Shaping a helical minibinder against a GNAT family acetyltransferase

A surface rich in amides and charged groups poses a hard chemical problem, because water already satisfies these groups and a binder must repay each hydrogen bond it displaces. The site on this GNAT family acetyltransferase from Piscirickettsiaceae was such a surface, with a few nonpolar side chains among many polar ones.

Target sequence: MFIRNADQNDLTAITSLLEQLFSIEADFDFDAEKHQAALTHIIQETDCACIVAANNQNQVIGVCTAQWVYSTATGNKSAWIEDMVIDQAYRGQGIGQKLLNHIIEWCQQAGCGRAQLVYDLENTAAIEFYRKQDFKKTQLGVFSIPLHISNS

Starting binder, 80 residues: GLEQEISELRGFIADLESRYATAKTDYDEAIAKAEAGEDNEDTQREIRTADRNMKNWLSVKGEVQEELAKVQAELARAQQ

The predicted pose of the binder on its target:
Amino acid sequence: MFIRNADQNDLTAITSLLEQLFSIEADFDFDAEKHQAALTHIIQETDCACIVAANNQNQVIGVCTAQWVYSTATGNKSAWIEDMVIDQAYRGQGIGQKLLNHIIEWCQQAGCGRAQLVYDLENTAAIEFYRKQDFKKTQLGVFSIPLHISNS
Amino acid sequence: GLEQEISELRGFIADLESRYATAKTDYDEAIAKAEAGEDNEDTQREIRTADRNMKNWLSVKGEVQEELAKVQAELARAQQ
């Protein structure tokens, strides 16, 4: 099992992993074309990372993404970690930890002063996973509002 | 078994070499654009992206080659 950057040849495999992720999350609908458009952007941009776990056949078996923005709170870059999913056949093998370690290394090399994520409040497995990785729960909540996109 | 793992890792290395070749082509094309007078931010981004990809594929290839060497050594010991 190897951790590497994704490229555009990985789009179909990553999209299949996102389908597994979104099938269990209450707040998200799966739309392959929408997700592939976002992944194409994330893979090509230098302020983003798309990291995959590959088996010995170079088949994608896990994914995690990150994007950084400037943050007034840290006075430097702050990363958002998203899309952590391991293929169900490969879970429980420490792949998530290896993906997260690589993402944190990318964040550090990019000059990020912190890395952060949002999580499903009912996903106790994910909560336990991130706590074991030294992530700390904050006192801040997240509000969202859907916005109209009046063109394509 | 070990022979199957060796076959898989060799195929993985070949795939990484193909991805490197593509990134090298992208790099050379972006350099040619810059030299032809299109030295703008879009061209510079293409150069940086291709260079990052080349370095990434070489690094991953090195890791897979190390694993291949370990599996080959294990097979040799099992055949003694």
């Amino acid at each position: 099992m190897f951790i590497r950057n994704a490229d555009q040849n990985d789009l179909t495999a990553i999209t299949s992993l996102l389908e597994q992720l979104f099938s269990i999350e209450a707040d998200f609908d799966f739309d392959a074309e929408k997700h592939q458009a976002a992944l194409t952007h994330i893979i090509q941009e230098t302020d983003c990372a798309c990291i995959v776990a590959a088996n010995n056949q170079n088949q994608v078996i896990g994914v995690c993404t990150a994007q950084w923005v400037y943050s007034t709170a840290t006075g430097n870059k702050s990363a958002w970690i998203e899309d952590m999913v391991i293929d169900q056949a490969y879970r429980g093998q420490g792949i998530g930890q290896k993906l997260l370690n690589h993402i944190i290394e990318w964040c550090q090399q990019a000059g990020c002063g912190r890395a952060q994520l949002v999580y499903d409040l009912e996903n106790t497995a994910a909560i336990e996973f991130y706590r074991k990785q030294d992530f700390k729960k904050t006192q801040l909540g997240v509000f969202s509002i859907p916005l109209h996109i009046s063109n394509s | 078994g070990l022979e199957q793992e060796i076959s898989e890792l060799r195929g993985f290395i070949a795939d990484l070499e193909s991805r490197y070749a593509t990134a090298k082509t992208d790099y050379d094309e972006a350099i040619a654009k810059a030299e032809a007078g299109e030295d703008n931010e879009d061209t510079q981004r293409e150069i940086r992206t291709a260079d990052r990809n080349m370095k990434n594929w070489l690094s991953v290839k090195g890791e897979v080659q190390e694993e291949l060497a370990k599996v080959q050594a294990e097979l040799a010991r099992a055949q003694q």

All structures here were computed, and every statement about binding came from a prediction of the interface, not from a measurement.

The binder met the target with two helices. On the first, Leu9 and Phe12 lay against target Phe2 and Asn56, Glu8 and Asp15 hydrogen-bonded to target Gln57 and Asn58 respectively, and Arg19 formed salt bridges with target Asp7 and Asp10. The second helix ran from target Glu45, past Asn5 and Arg4, to Phe2. Each mutant was made from the working design, meaning the best so far, and compared with it.

1. Changing binder Thr49 to Val and Trp57 to Asp was predicted to boost binding. Valine rested against target Gln44, which threonine had only grazed. Aspartate gave up the indole's packing on target Arg4 and Asp7 and put a negative charge near Asp7, so valine seemed the likelier source of the gain, although the two were not separated. Both changes entered the working design.

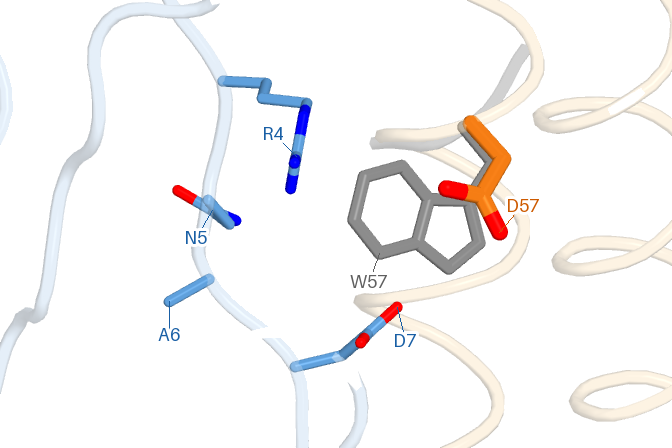
Binder Trp57 to Asp beside target Arg4 and Asp7, with the old side chain gray, the new one orange and target residues blue. Only one of the repeated predictions is pictured each time, with dashes for its possible hydrogen bonds; the description keeps to bonds found in a majority of the models.

2. With binder Glu29 to Ala and Arg45 to His, predicted affinity was higher. Histidine, on the second helix, traded a salt bridge with target Glu45 for packing on that residue and a hydrogen bond to the backbone of target Gln44. Position 29 had no steady contact in either form. Elsewhere, binder Phe12 reached target Arg4, and binder Arg19 bonded to the backbone of target Asn5. Both changes were kept.

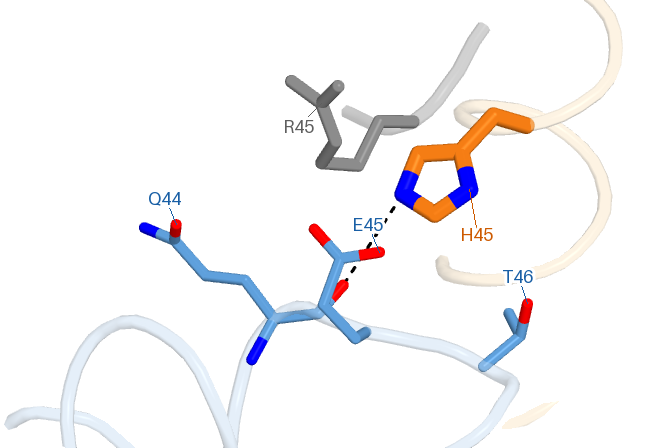
Binder Arg45 to His near target Gln44, Glu45 and Thr46.

3. Binder Arg10 to Gln, Gln44 to Arg and His45 to Arg left predicted affinity essentially unchanged. Only position 45 of the three engaged the target, recovering its salt bridge with Glu45 but losing the backbone bond. Binder Arg48 gained target Thr46 while binder Arg19 lost some contacts, so gains and losses may have cancelled. The working design stayed as it was.

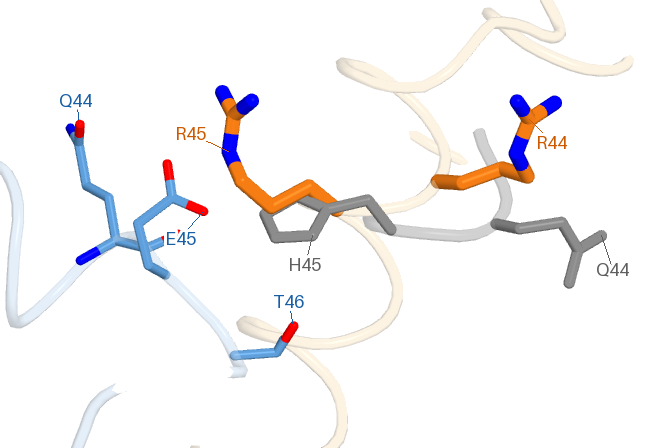
Binder His45 to Arg and Gln44 to Arg, with target Gln44, Glu45 and Thr46.

4. The pairing of binder Phe12 to Tyr and Asn56 to Gln was computed to be strongly unfavorable, and the complex could not be modelled reliably. Phe12 had sat among target Phe2, Arg4, Ala54, Asn56 and Asn58, where an added hydroxyl might not fit. Binder Asn56 had bonded to the backbone of target Asn5, which a longer amide might overshoot. Neither change was kept.

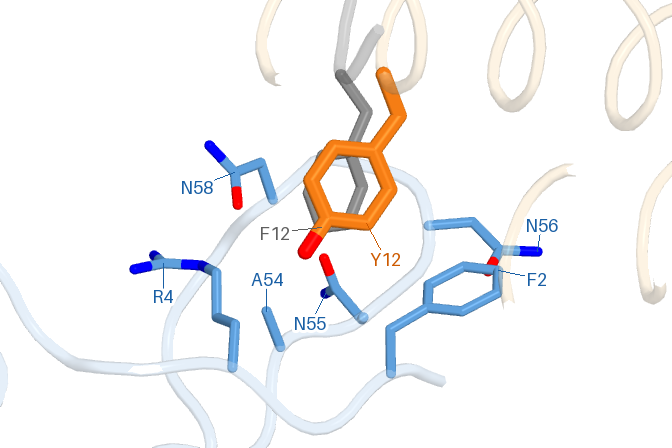
Binder Phe12 to Tyr among target Phe2, Arg4, Ala54 and Asn58.

5. Changing binder His45 to Arg and Gln72 to Glu was predicted to diminish binding. Arginine again paired with target Glu45, but the backbone hydrogen bonds to target Gln44 and Asn5 disappeared. Because position 72 made no steady contact, the likely reading was that the salt bridge did not repay these losses here. His45 remained.

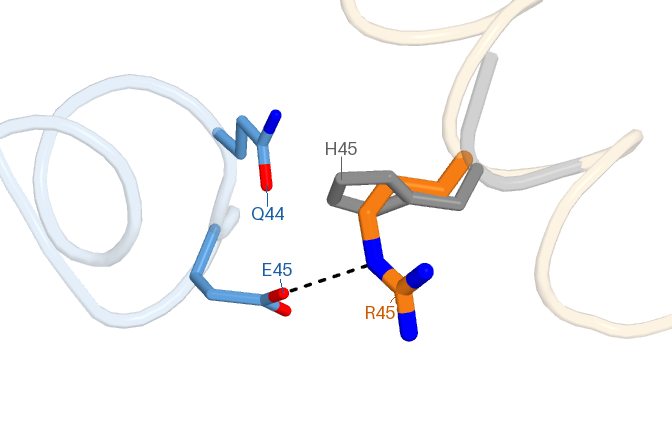
Binder His45 to Arg by target Gln44 and Glu45, with the old binder superimposed on the new pose.

6. For binder Gly1 to Ser with His45 to Arg, predicted affinity was lower. Position 1, in a loop, stayed clear of the target. The same salt bridge formed and the same backbone bonds were lost as in mutant 5, supporting the inference that histidine suited this background better. The mutant was set aside.

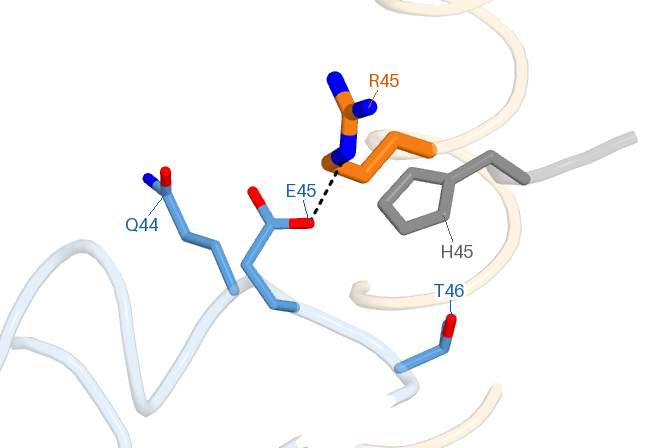
Binder His45 to Arg alongside target Gln44, Glu45 and Thr46.

7. Together, binder Phe12 to Tyr, Asn56 to Arg and Val64 to Ala were predicted to diminish binding sharply. No dependable arrangement emerged, and none was adopted. Phe12 and Val64 had contacted target Phe2 from different helices, so alanine may have removed nonpolar cover from that ring. Arginine also replaced the short amide that had bonded to target Asn5.

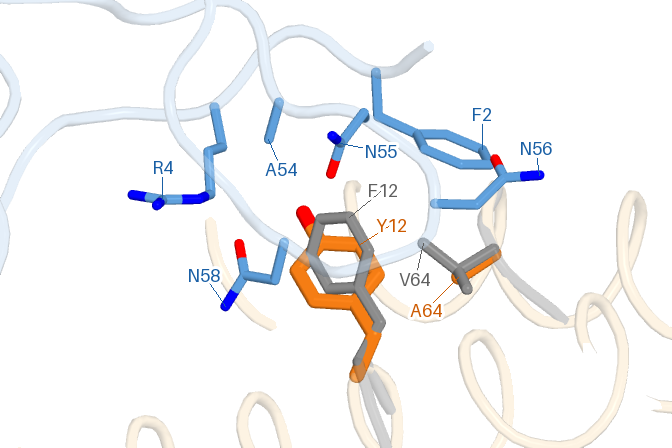
Binder Phe12 to Tyr and Val64 to Ala, overlaid on the earlier pose near target Phe2, Arg4 and Ala54.

8. Binder Ile31 to Val and Val49 to Thr gave a much lower predicted affinity. Position 31 had no steady target contact. Threonine added a hydrogen bond to the backbone of target Gln44, where valine had made only glancing contact, yet the first helix lost bonds to target Asn5 and Asn58. The new bond may have come at the cost of seating the whole binder well. Ile31 and Val49 were retained.

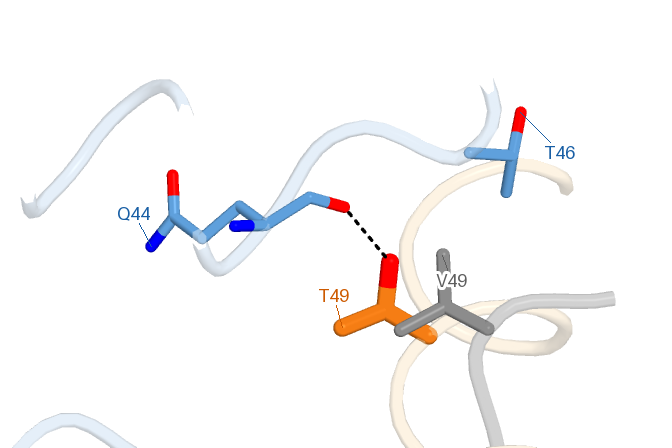
Binder Val49 to Thr next to target Gln44 and Thr46.

9. Changing binder Phe12 to Gln and Arg48 to His was computed to be highly unfavorable, leaving the binder's placement uncertain. Arg48 had only brushed target Thr46, whereas Phe12 had packed against both strand and loop residues. Exchanging that ring for a flexible amide was therefore the more plausible cause. Both changes were dropped.

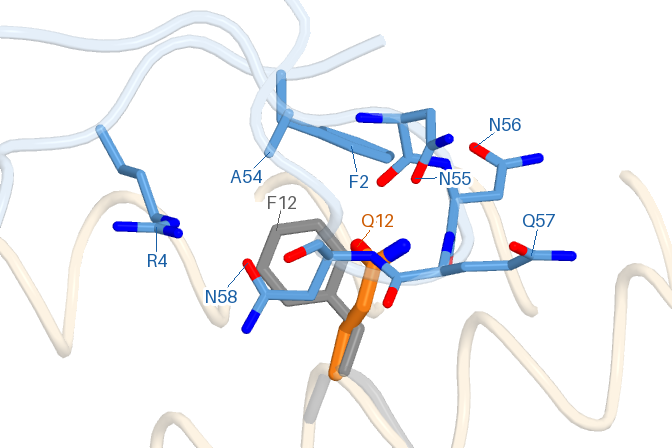
Binder Phe12 to Gln, overlaid on the earlier pose among target Phe2, Arg4, Ala54 and Asn58.

10. When binder Glu63 went to Ala and Glu67 to Met, predicted affinity was far lower. Both glutamates had leaned on target Phe2, a reminder that charged side chains also offer methylene groups for packing. Methionine kept that contact, but alanine scarcely reached the ring. Lost packing or lost charge could have mattered, though the contacts did not fully explain so large a drop. The glutamates stayed.

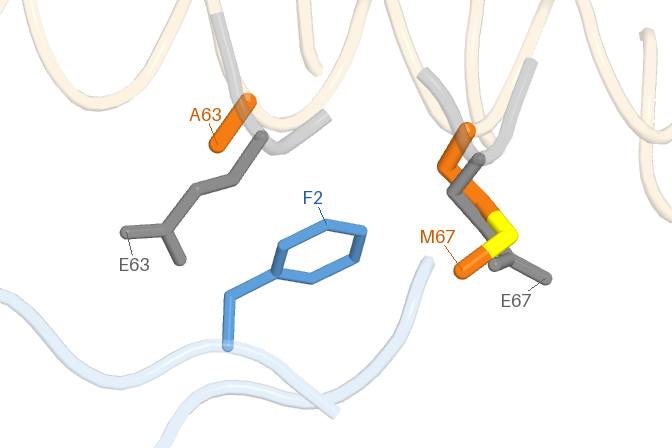
Binder Glu67 to Met and Glu63 to Ala around target Phe2.

11. Binder Phe12 to Ser and Arg52 to Thr were predicted to diminish binding greatly, and yielded no trustworthy complex. Serine was presumably too small to fill the ring's place beside target Phe2 and Ala54. Threonine was also unlikely to reach the backbone of target Ile43 and Glu45, as arginine had. The mutant was discarded.

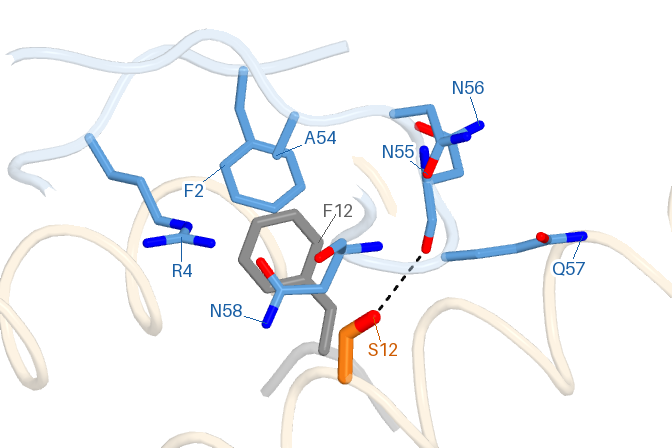
Binder Phe12 to Ser facing target Phe2, Arg4, Ala54 and Asn56.

12. The combination of binder Phe12 to Met and Asp15 to Gln was computed to be markedly unfavorable. Methionine still touched target Phe2 and Asn58 but lost Arg4, Ala54 and Asn56, suggesting that a nonpolar chain could not stand in for a flat ring. Glutamine lost aspartate's hydrogen bond to target Asn58, and binder Glu8 lost its bond to target Gln57. Neither change went forward.

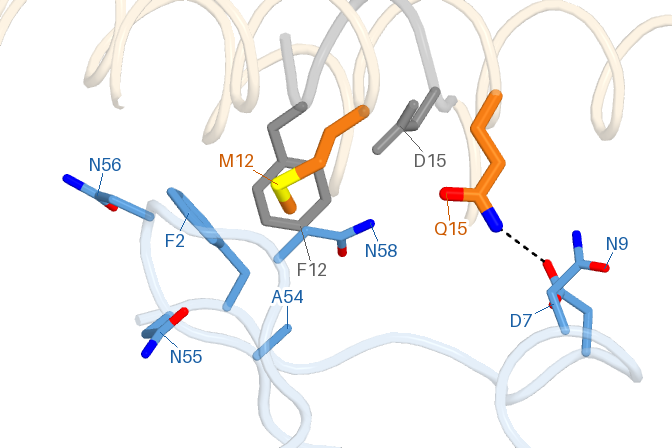
Binder Phe12 to Met and Asp15 to Gln, with target Phe2, Ala54, Asn56 and Asn58.

13. The combination of binder Gln44 to Arg, His45 to Arg and Arg52 to Asp was computed to be favorable. Position 52 exchanged its bonds to the backbone of target Ile43 and Glu45 for one to target Asn5, which binder Asn53 now engaged too. Binder Arg45 paired with target Glu45, binder Arg48 met target Thr46, and binder Arg44 made no steady contact. Mutant 3 had carried both new arginines without benefit, which pointed to Asp52, although that mutant also differed at position 10. All three changes joined the working design.

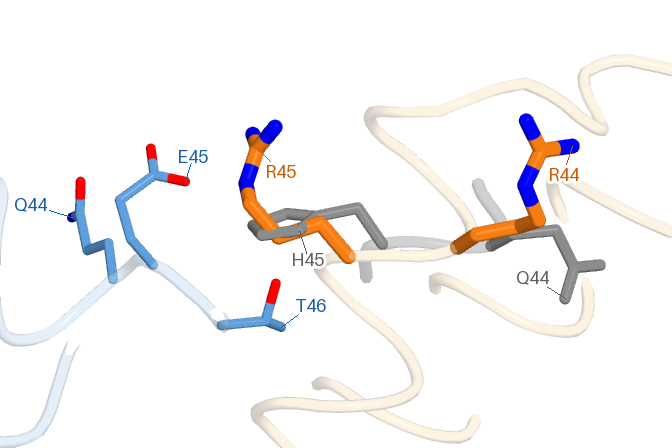
Binder His45 to Arg and Gln44 to Arg opposite target Gln44, Glu45 and Thr46.

14. With binder Leu9 to Tyr, Phe12 to His and Asp52 to Ser, predicted affinity was much lower, and the binder could not be placed with confidence. The first two changes made the packing against target Phe2 and Asn56 more polar, while serine may have lost the bond to target Asn5. Their effects could not be separated, and none was kept.

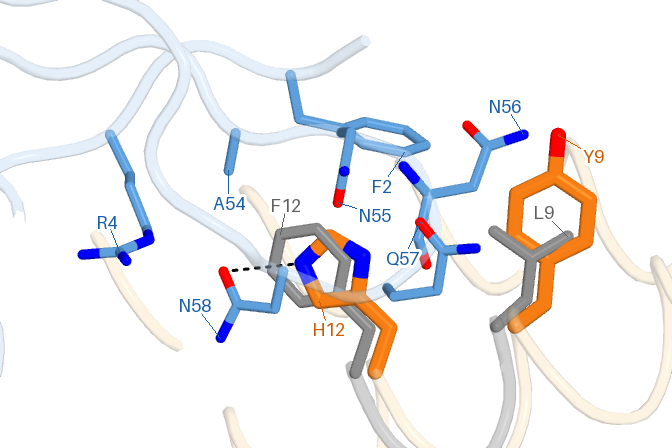
Binder Phe12 to His and Leu9 to Tyr near target Phe2, Ala54 and Asn56.

15. Changing binder Leu16 to Asp and Glu67 to Phe was predicted to diminish binding severely. Leu16 had lain just at the edge of target Arg4, and Glu67 against target Phe2. A salt bridge and an aromatic pair were conceivable, but no reliable complex appeared. Aspartate may have destabilized the first helix, or the new ring may have crowded the site. The working design stood.

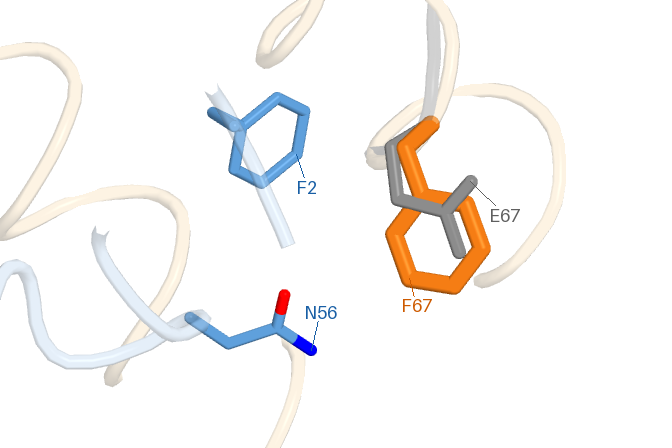
Binder Glu67 to Phe, overlaid on the earlier pose by target Phe2 and Asn56.

16. Binder Glu8 to Tyr and Asn56 to His were computed to be very unfavorable, with no well-defined binding mode. The original residues had hydrogen-bonded to target Gln57 and the backbone of target Asn5, respectively. Rings can also form such bonds, but perhaps not with the geometry needed here. Both changes were rejected.

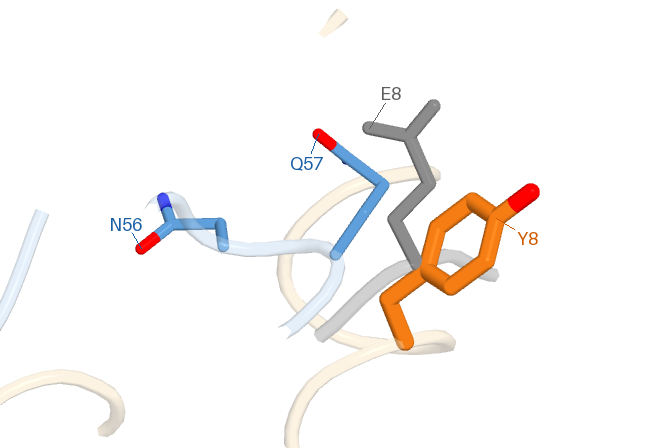
Binder Glu8 to Tyr beside target Asn56 and Gln57.

17. For binder Glu8 to Asn, Phe12 to Asn and Arg48 to Leu, predicted affinity was far lower. The model was too uncertain to show new contacts. Replacing the ring with a small amide probably cost much packing, although the contacts of Glu8 with target Gln57 and of Arg48 with target Thr46 were also at stake. Nothing was carried forward.

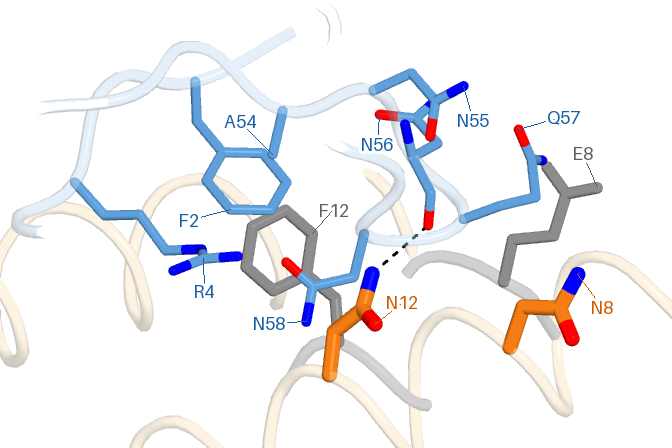
Binder Phe12 to Asn and Glu8 to Asn, with target Phe2, Ala54, Gln57 and Asn58.

18. Binder Val60 to Trp and Glu63 to Trp were predicted to diminish binding steeply, and no credible complex formed. These second-helix positions had already touched target Arg4 and Phe2, respectively. Two indoles probably needed more room than lay between the helix and the target strand, and the smaller residues were retained.

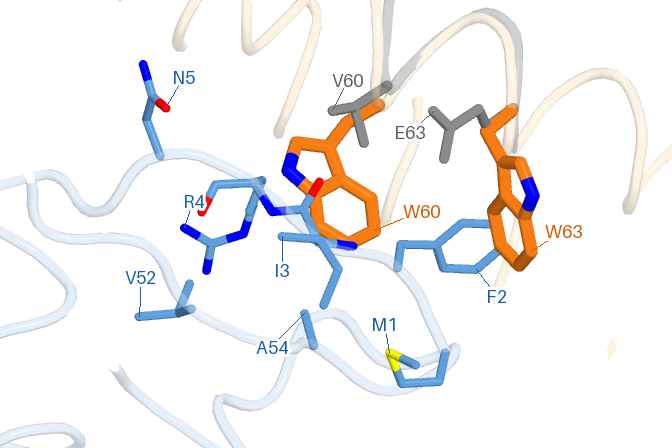
Binder Val60 to Trp and Glu63 to Trp, overlaid on the earlier pose along target Phe2, Ile3 and Arg4.

19. Changing binder Phe12 to Tyr and Arg19 to Phe was computed to be strongly unfavorable, leaving the pose unresolved. Despite lying near the like charge of target Arg4, Arg19 had made salt bridges with target Asp7 and Asp10 and bonded to the backbone of target Asn5. Phenylalanine could supply none of these bonds, but tyrosine may also have contributed. The mutant was not adopted.

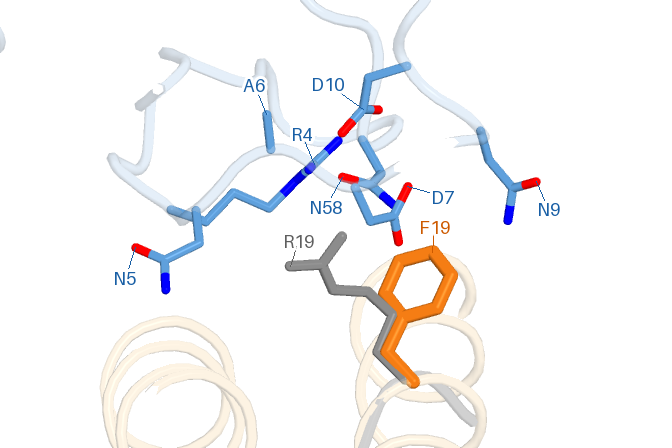
Binder Arg19 to Phe, overlaid on the earlier pose near target Arg4, Asn5, Asp7 and Asp10.

The best design overall was mutant 13, with a confidently modelled interface and a predicted affinity far higher than at the start. It carried Glu29 to Ala, Gln44 to Arg, Thr49 to Val, Arg52 to Asp and Trp57 to Asp, while position 45 had returned to arginine.

Final binder: GLEQEISELRGFIADLESRYATAKTDYDAAIAKAEAGEDNEDTRREIRVADDNMKNDLSVKGEVQEELAKVQAELARAQQ

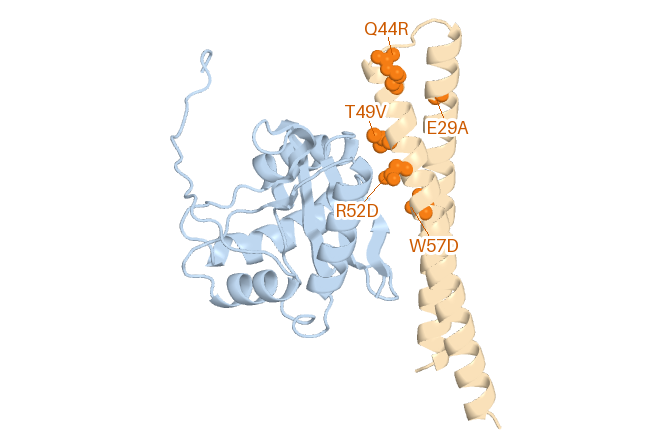
The final complex, with the target pale blue, the binder pale orange and side chains that differ from the start as orange spheres.

The predictions favored a closely fitted patch around target Phe2, built from binder Leu9, Phe12, Glu63, Val64 and Glu67, with a compact Val60 against target Arg4. Phenylalanine appeared especially suited to position 12: every mutant that replaced it fared far worse, though each carried other changes too.

Around this patch, the predictions favored polar side chains of matching reach. Binder Glu5, Glu8 and Asp15 bonded to the target loop from Asn56 to Asn58, and binder Arg19 paired with target Asp7 and Asp10. The short side chains of binder Asp52, Asn53 and Asn56 converged on target Asn5. Valine seemed preferable to threonine at binder position 49, while the choice of histidine or arginine at 45 depended on the accompanying changes. The predictions argued against bulky rings facing the target strand, against stripping cover from target Phe2, and against adding one polar contact at the expense of others across the interface.